Mutating a minibinder against an Ogr/Delta-type zinc finger protein

The target is the zinc finger Ogr/Delta-type domain-containing protein from Enterobacteriaceae.

Target sequence: MRIKCPECGSRAIIKTTNPIHPQLSELYCACGDVNCGHTYVLQVSFKHTLSPSRKSLDDLLVGLIGSLGQKQKAELISRLSHSAAA

Starting binder: SLARLRLIKRIILIILELIIPDAERGYRRYRRAGVSSRILRLIRQVIPRLRELRAMRRRAETEHEIKRVLINIIPAHNIYKALARRAEREQ

A model of the two together, with the target as the first chain:
């Protein structure tokens, strides 16, 4: 990946990557021009899907439910149970 | 089937109504605890994204639209959880 210094337009290098999550990273960058000396941070993150994956809606939903904490799962079940009265 | 889609739509909306207030409470707690401004700024970016996804979920009607929203909710929630874990380590 080629990056340019936002101050002077010179080629910049990525010194270090901080991988917070597979879909969110911080790139610690330095300008290649020693006379500029700019160092800065870029954020690289997932933005949005252009074309959906082949995963089924059901598989995606199961994954989302599985990512919830136990208290959140219990509350989900509770709210779904109350709608059954309608 | 229509019944299945209605149930899926409801589950997703309930999940959003659970995870958004949890993230909002988490942000306030971490700010009070003195967590780094870097972590707090990242959490502040995720919360509006989750709110936007809730609005998109509320407008979505077809299975295709629901799938598109769900695909985007998952990484936003996982990013929040990763940031929350880092914030917990700073306390």
């Amino acid at each position: 990946m080629r990056i340019k210094c936002p101050e002077c337009g010179s080629r910049a290098i990525i010194k270090t990557t901080n991988p917070i999550h597979p879909q969110l990273s911080e790139l610690y960058c330095a300008c290649g021009d020693v006379n500029c000396g700019h160092t800065y941070v870029l954020q690289v993150s997932f933005k949005h899907t252009l074309s959906p994956s082949r995963k089924s809606l059901d598989d995606l939903l199961v994954g989302l439910i599985g990512s919830l904490g136990q208290k959140q799962k219990a509350e989900l079940i509770s709210r779904l149970s109350h709608s059954a009265a309608a | 089937s229509l019944a299945r889609l209605r149930l899926i739509k409801r589950i997703i909306l309930i999940i959003l109504e659970l995870i958004i207030p949890d993230a909002e409470r988490g942000y306030r707690r971490y700010r009070r605890a003195g967590v780094s401004s870097r972590i707090l700024r990242l959490i502040r970016q995720v919360i509006p994204r989750l709110r936007e996804l809730r609005a998109m979920r509320r407008r979505a009607e077809t299975e295709h639209e629901i799938k598109r929203v769900l695909i985007n909710i998952i990484p936003a929630h996982n990013i929040y959880k990763a940031l929350a874990r880092r914030a917990e380590r700073e306390q």

Nothing here is measured in the lab: every structure and every effect on binding is a computational prediction.

1. Problem: Should Ile74Arg be considered a downgrade from the starting binder, our initial template? Solution: No, it is predicted to be essentially a lateral move. On the binder's third helix, Ile74 rests against the target's Leu60 and Leu64. Arginine keeps Leu64 and trades Leu60 for Gly63. Its long hydrocarbon stem can plausibly stand in for a greasy side chain while the charged tip stays wet. The template is unchanged.

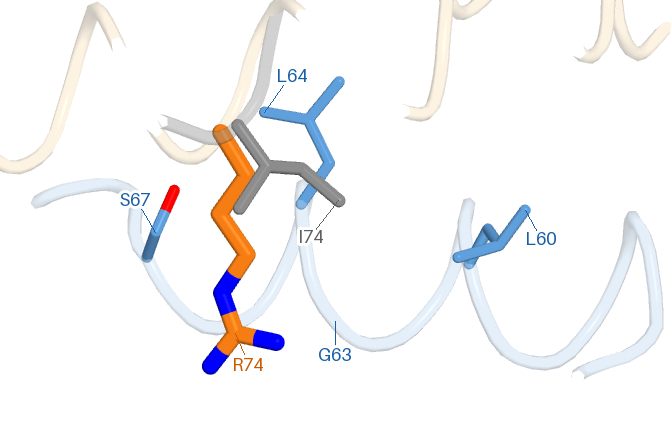
Ile74Arg beside target Leu60, Gly63, Leu64 and Ser67, with the old side chain in gray, the new one in orange and target residues in blue. Here and below, any dashes link polar atoms that lie close in one sampled model; the description keeps to bonds found in a majority of the models.

2. Problem: Can I order Pro75Ile without worrying about losing binding? Solution: Yes, predicted binding improves. Pro75, in the binder's third helix, touches the target's Phe46. Isoleucine holds on to that ring and also reaches target Gln23, while binder Asn72 picks up Phe46 and another hydrogen bond to target Thr49. The likely benefit is a fuller hydrophobic fit, perhaps helped by restoring the backbone hydrogen bond that proline cannot donate within a helix. This variant becomes the template.

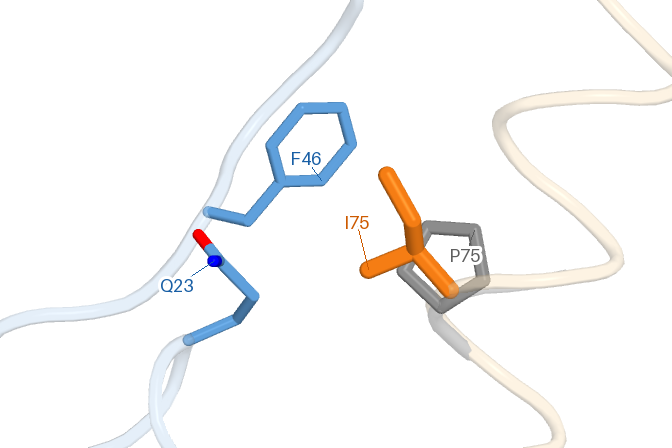
Pro75Ile with target Gln23 and Phe46.

3. Problem: Would Leu18Ile make the binder better? Solution: Probably not; the prediction looks unchanged. Position 18, on the binder's first helix, lies against the target's helical Gln72, Glu75 and Leu76 with either residue. The two side chains are equally large and similarly greasy, and this partly polar patch seems indifferent to where they branch. Leu18 stays.

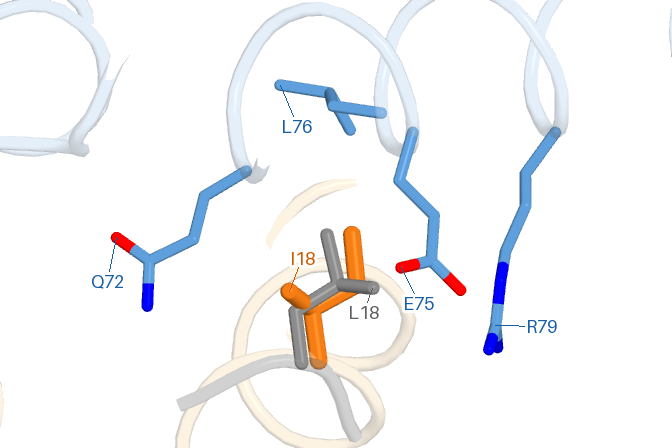
Leu18Ile with target Gln72, Glu75, Leu76 and Arg79.

4. Problem: Does Leu42Val+Arg68Ala turn this into a better or a worse binder? Solution: A worse binder, by prediction. Position 42 on the second helix still touches the target's Leu24, and position 68 on the third still touches its Thr49. The losses appear elsewhere: binder His77 drops its hydrogen bond to target Ser67, and binder Ile79 and Ala82 part from target Gln23 and His21, respectively. Smaller side chains may support the third helix less well, but neither mutation can be blamed individually. We keep the template.

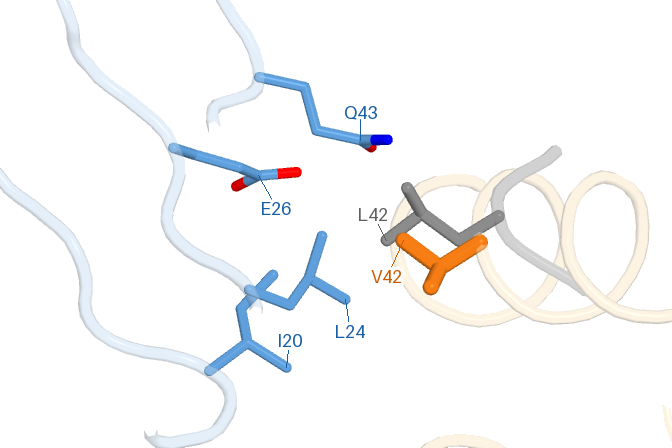
Leu42Val with target Ile20, Leu24, Glu26 and Gln43.

5. Problem: Is Glu63Arg a step down from the template? Solution: No, the model sees a sideways move. Early in the binder's third helix, glutamate and arginine both lean on the target's Leu57. Since reversing the charge makes so little difference, the contact probably relies on the carbon stem they share. The mutation is not carried forward.

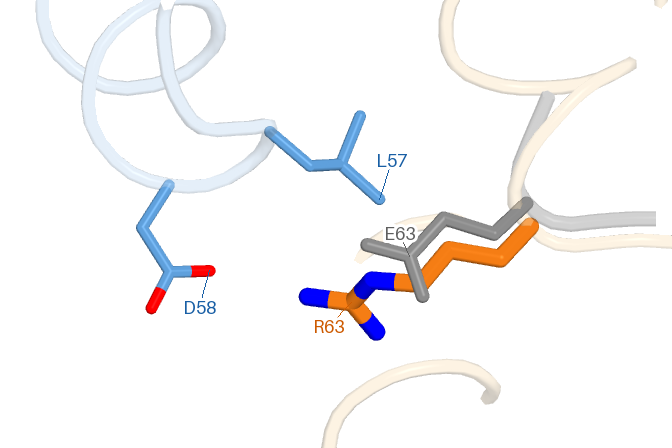
Glu63Arg with target Leu57 and Asp58.

6. Problem: Can I order Leu18Ile+Lys67Ala and expect to keep binding? Solution: Yes, predicted binding holds steady. Ile18 again preserves the contacts of leucine. On the third helix, Lys67 lies across the target's Pro52, Leu57 and Leu60 and hydrogen-bonds to the backbone of its Ser53 and Lys55; alanine retains only Pro52. The contacts do not explain why so much can go at no apparent cost, though hydrogen bonds near the surface often earn little because water competes for them. The template stands.

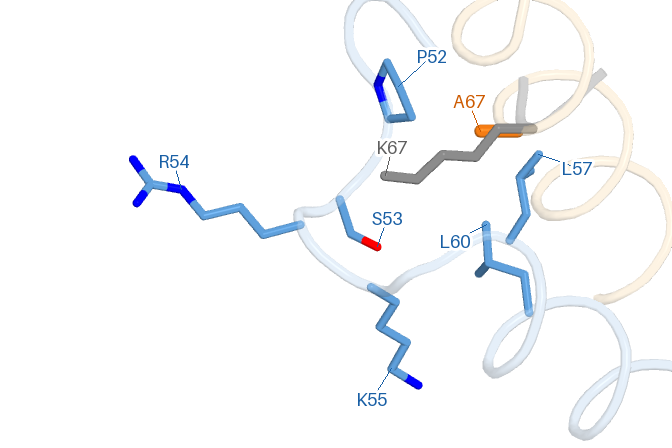
Lys67Ala with target Pro52, Ser53, Arg54, Lys55, Leu57 and Leu60.

7. Problem: Would Ala82Glu improve the binder? Solution: Probably not; it is modelled as about the same. Ala82, late in the third helix, sits against the target's His21, whereas glutamate only grazes Ile20 and His21. Binder Arg86 gains a hydrogen bond to the backbone of target Ile20, and binder Leu83 loses target Leu24. The added charge finds no clear partner, and alanine remains.

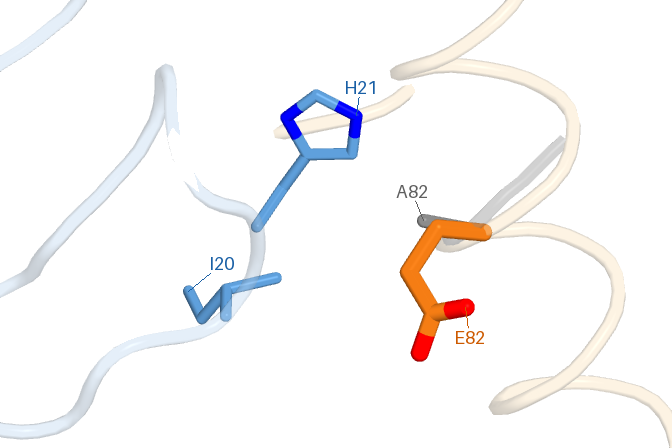
Ala82Glu with target Ile20 and His21.

8. Problem: Does Arg10Lys give a better or a worse binder? Solution: Neither; the two are comparable in the model. From the binder's first helix, arginine and lysine each hydrogen-bond to Ser83 near the target's C-terminus. Both are long, positive hydrogen-bond donors, so the swap changes little chemically. We stay with Arg10.

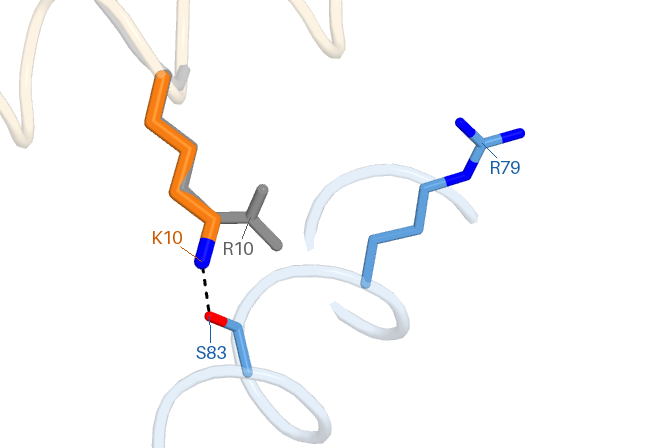
Arg10Lys with target Arg79 and Ser83.

9. Problem: Should Asn78Glu count as a downgrade? Solution: No, it is a predicted upgrade. In the template, Asn78 on the third helix only brushes the target's His21 and Ser67. Glutamate, one carbon longer, settles against His21 and hydrogen-bonds to it. The extra reach and a carboxylate suited to the histidine ring are a plausible explanation, and glutamate is also more comfortable in a helix than asparagine. This variant is the new template.

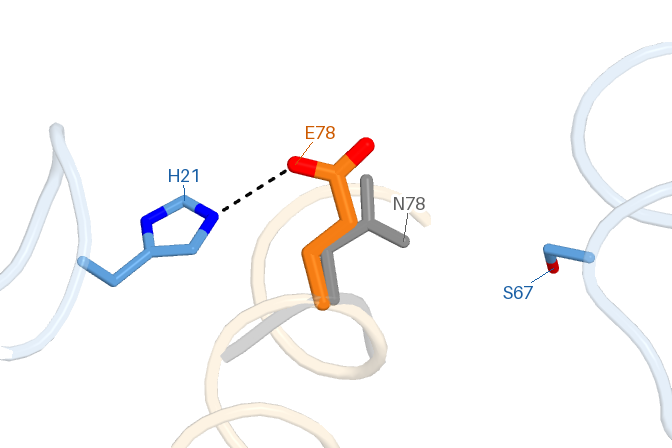
Asn78Glu with target His21 and Ser67.

10. Problem: Is Arg10Leu+Ile74Trp safe to order as far as binding goes? Solution: Yes, binding is expected to stay level. Arg10 is by now only loosely near the target's Arg79 and Ser83, and leucine just skims Ser83. Trp74 covers target Leu60 and Leu64 as isoleucine does, and adds Gly63, whose lack of a side chain leaves room for a large ring. Binder His77 gains contact with target Ser67, but Glu78 loses its hold on target His21, so gains and losses may cancel. Neither mutation is kept.

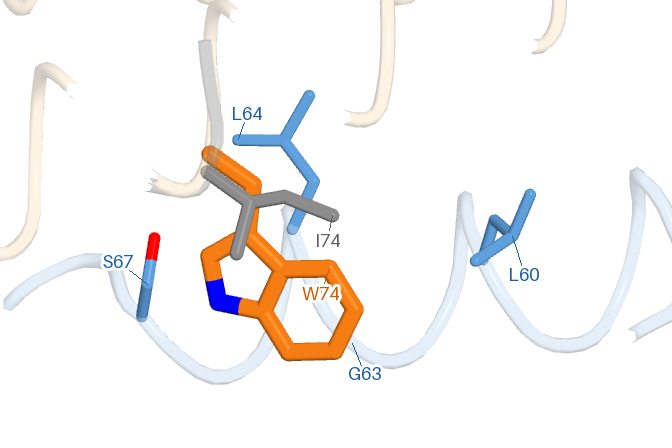
Ile74Trp with target Leu60, Gly63, Leu64 and Ser67.

11. Problem: Would Leu18Val+Lys81Phe make the binder better? Solution: Probably not; predicted binding looks much the same. The shorter Val18 keeps the target's Gln72 and Glu75 but no longer reaches Leu76. On the third helix, Phe81 gives up lysine's hydrogen bond to the backbone of target Ser67 and lies against target Gly69 and Gln72 instead. The ring's new packing may offset what is lost, although the pair cannot be untangled here. The template does not change.

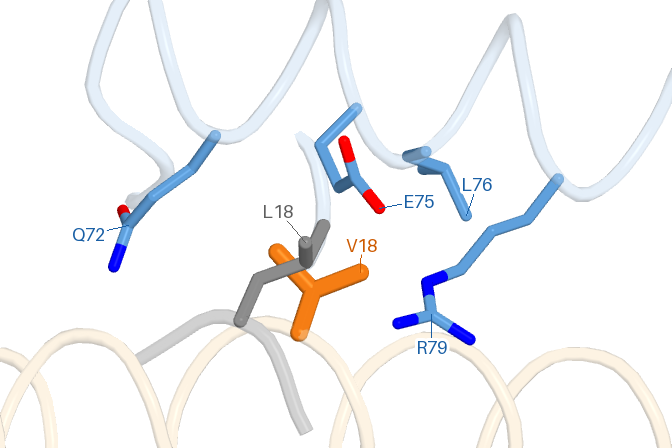
Leu18Val with target Gln72, Glu75, Leu76 and Arg79.

12. Problem: Does Glu63Ala+Ile74Arg make for a better or a worse binder? Solution: A better binder, according to the prediction. Ala63 all but lets go of the target's Leu57, and Arg74 again swaps target Leu60 for Gly63 while keeping Leu64. Binder Lys67 gains target Ser56 but loses its bond to Ser53, and binder His77 gains target Leu68. These shifts do not clearly account for the gain. Ile74Arg alone was neutral in the starting binder and Glu63Ala is untested alone, so the credit belongs to the pair, which enters the template.

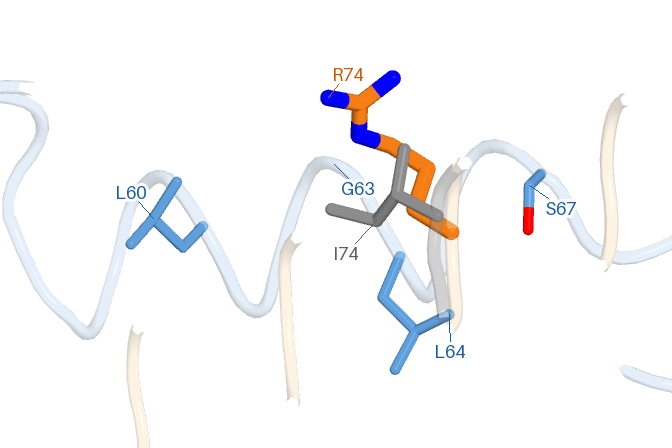
Ile74Arg with target Leu60, Gly63, Leu64 and Ser67.

13. Problem: Is Leu70Ile a downgrade from the template? Solution: No, the computed result is essentially level. Leu70, on the third helix, nestles among the target's Leu60, Leu61 and Leu64. Isoleucine misses Leu61, but binder Ile8 moves into contact with it, which may make up the difference on this greasy surface. Leu70 is retained.

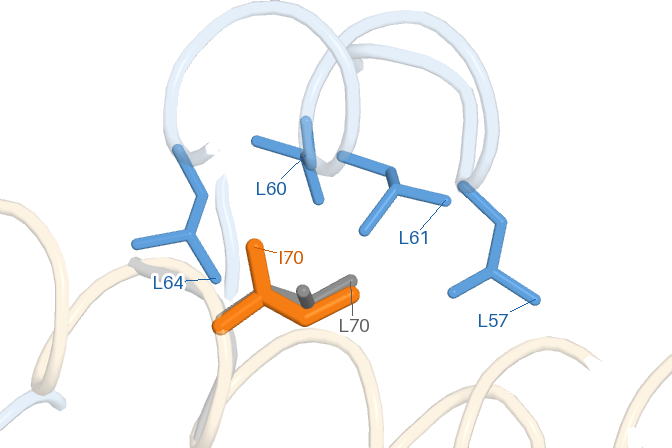
Leu70Ile with target Leu57, Leu60, Leu61 and Leu64.

14. Problem: Can I order Ile11Pro without giving up binding? Solution: Yes, in the model binding holds. Ile11, in the middle of the first helix, meets the target's Leu61 and Leu80, and proline's nonpolar ring touches the same residues. Proline usually strains a helix, however, so this tolerance deserves caution. The template keeps isoleucine.

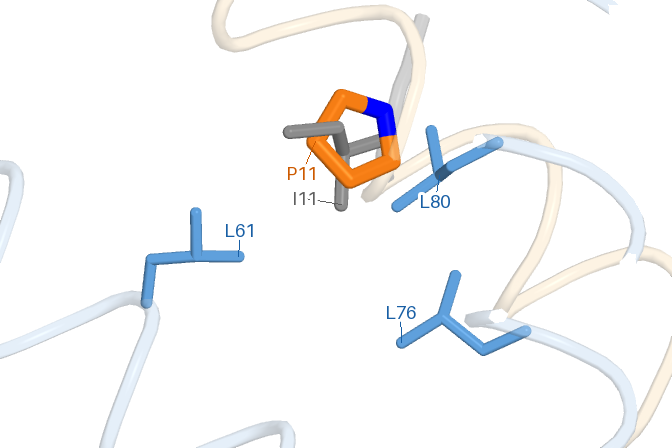
Ile11Pro with target Leu61, Leu76 and Leu80.

15. Problem: Would Asn72Asp improve the binder? Solution: Probably not; the prediction barely moves. Asn72 on the third helix touches Phe46 in a target loop and hydrogen-bonds to both the backbone and side chain of Thr49. Aspartate, nearly identical in shape, preserves these interactions and fits more closely against target His48 and Thr49. A short hydrogen-bond acceptor seems to serve here, charged or not. Asn72 stays.

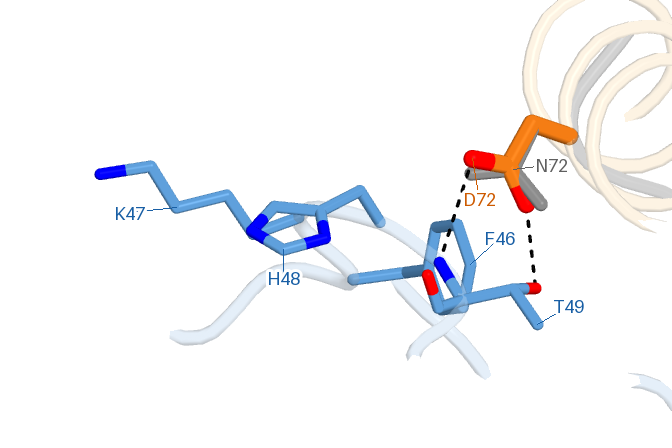
Asn72Asp with target Phe46, Lys47, His48 and Thr49.

16. Problem: Does Ile11Leu leave us with a better or a worse binder? Solution: Neither; predicted binding stays comparable. Leucine keeps the target's Leu80 but loses Leu61, and along the same binder helix Ile14 and Leu18 slip away from target Leu80 and Gln72, respectively. As with proline, a nonpolar side chain seems sufficient here, whatever its exact shape. The template is unchanged.

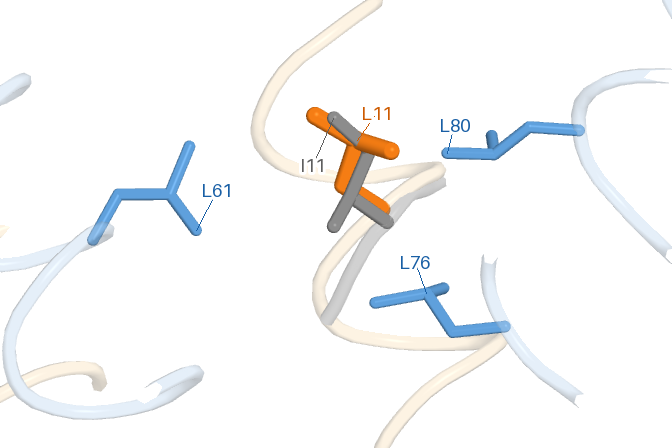
Ile11Leu with target Leu61, Leu76 and Leu80.

The best design is variant 12, which carries Glu63Ala+Ile74Arg+Pro75Ile+Asn78Glu. It is predicted to be far better than the starting binder, with a confidently modelled interface.

Final binder: SLARLRLIKRIILIILELIIPDAERGYRRYRRAGVSSRILRLIRQVIPRLRELRAMRRRAETAHEIKRVLINIRIAHEIYKALARRAEREQ

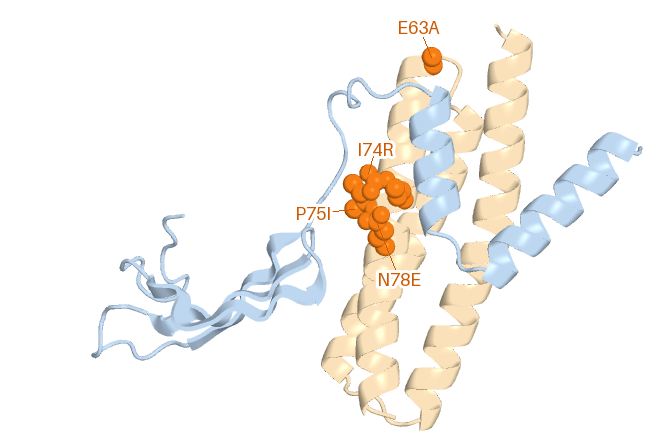
The final complex, with the target in pale blue, the binder in pale orange and the side chains that differ from the start as orange spheres.

So what does this target want? The predictions favor nonpolar side chains over its leucine-rich helices, supplied by binder positions 8, 11, 14, 15 and 18 on the first helix and 66, 70, 71 and 73 on the third. Where tested, at 11, 18 and 70, exact shape matters little. Position 74 accepts isoleucine, arginine or tryptophan against target Leu64, and the best design pairs Arg74 with Ala63.

The gains traceable to single mutations lie on the target's strand and loop surface, where the predictions favor isoleucine at 75, against Phe46 and Gln23, and glutamate at 78, within reach of His21. Asparagine or aspartate at 72 suits target Thr49, while binder Ile79 and Leu83 cover target Leu24. Salt bridges from binder Arg4, Glu17 and Arg38 to target Asp58, Arg79 and Glu26 complete the modelled interface, though their worth is untested.

The predictions argue against keeping proline at 75 or shrinking Leu42 and Arg68 together, and they offer no reward for conservative swaps at 10, 11, 18, 70 or 72.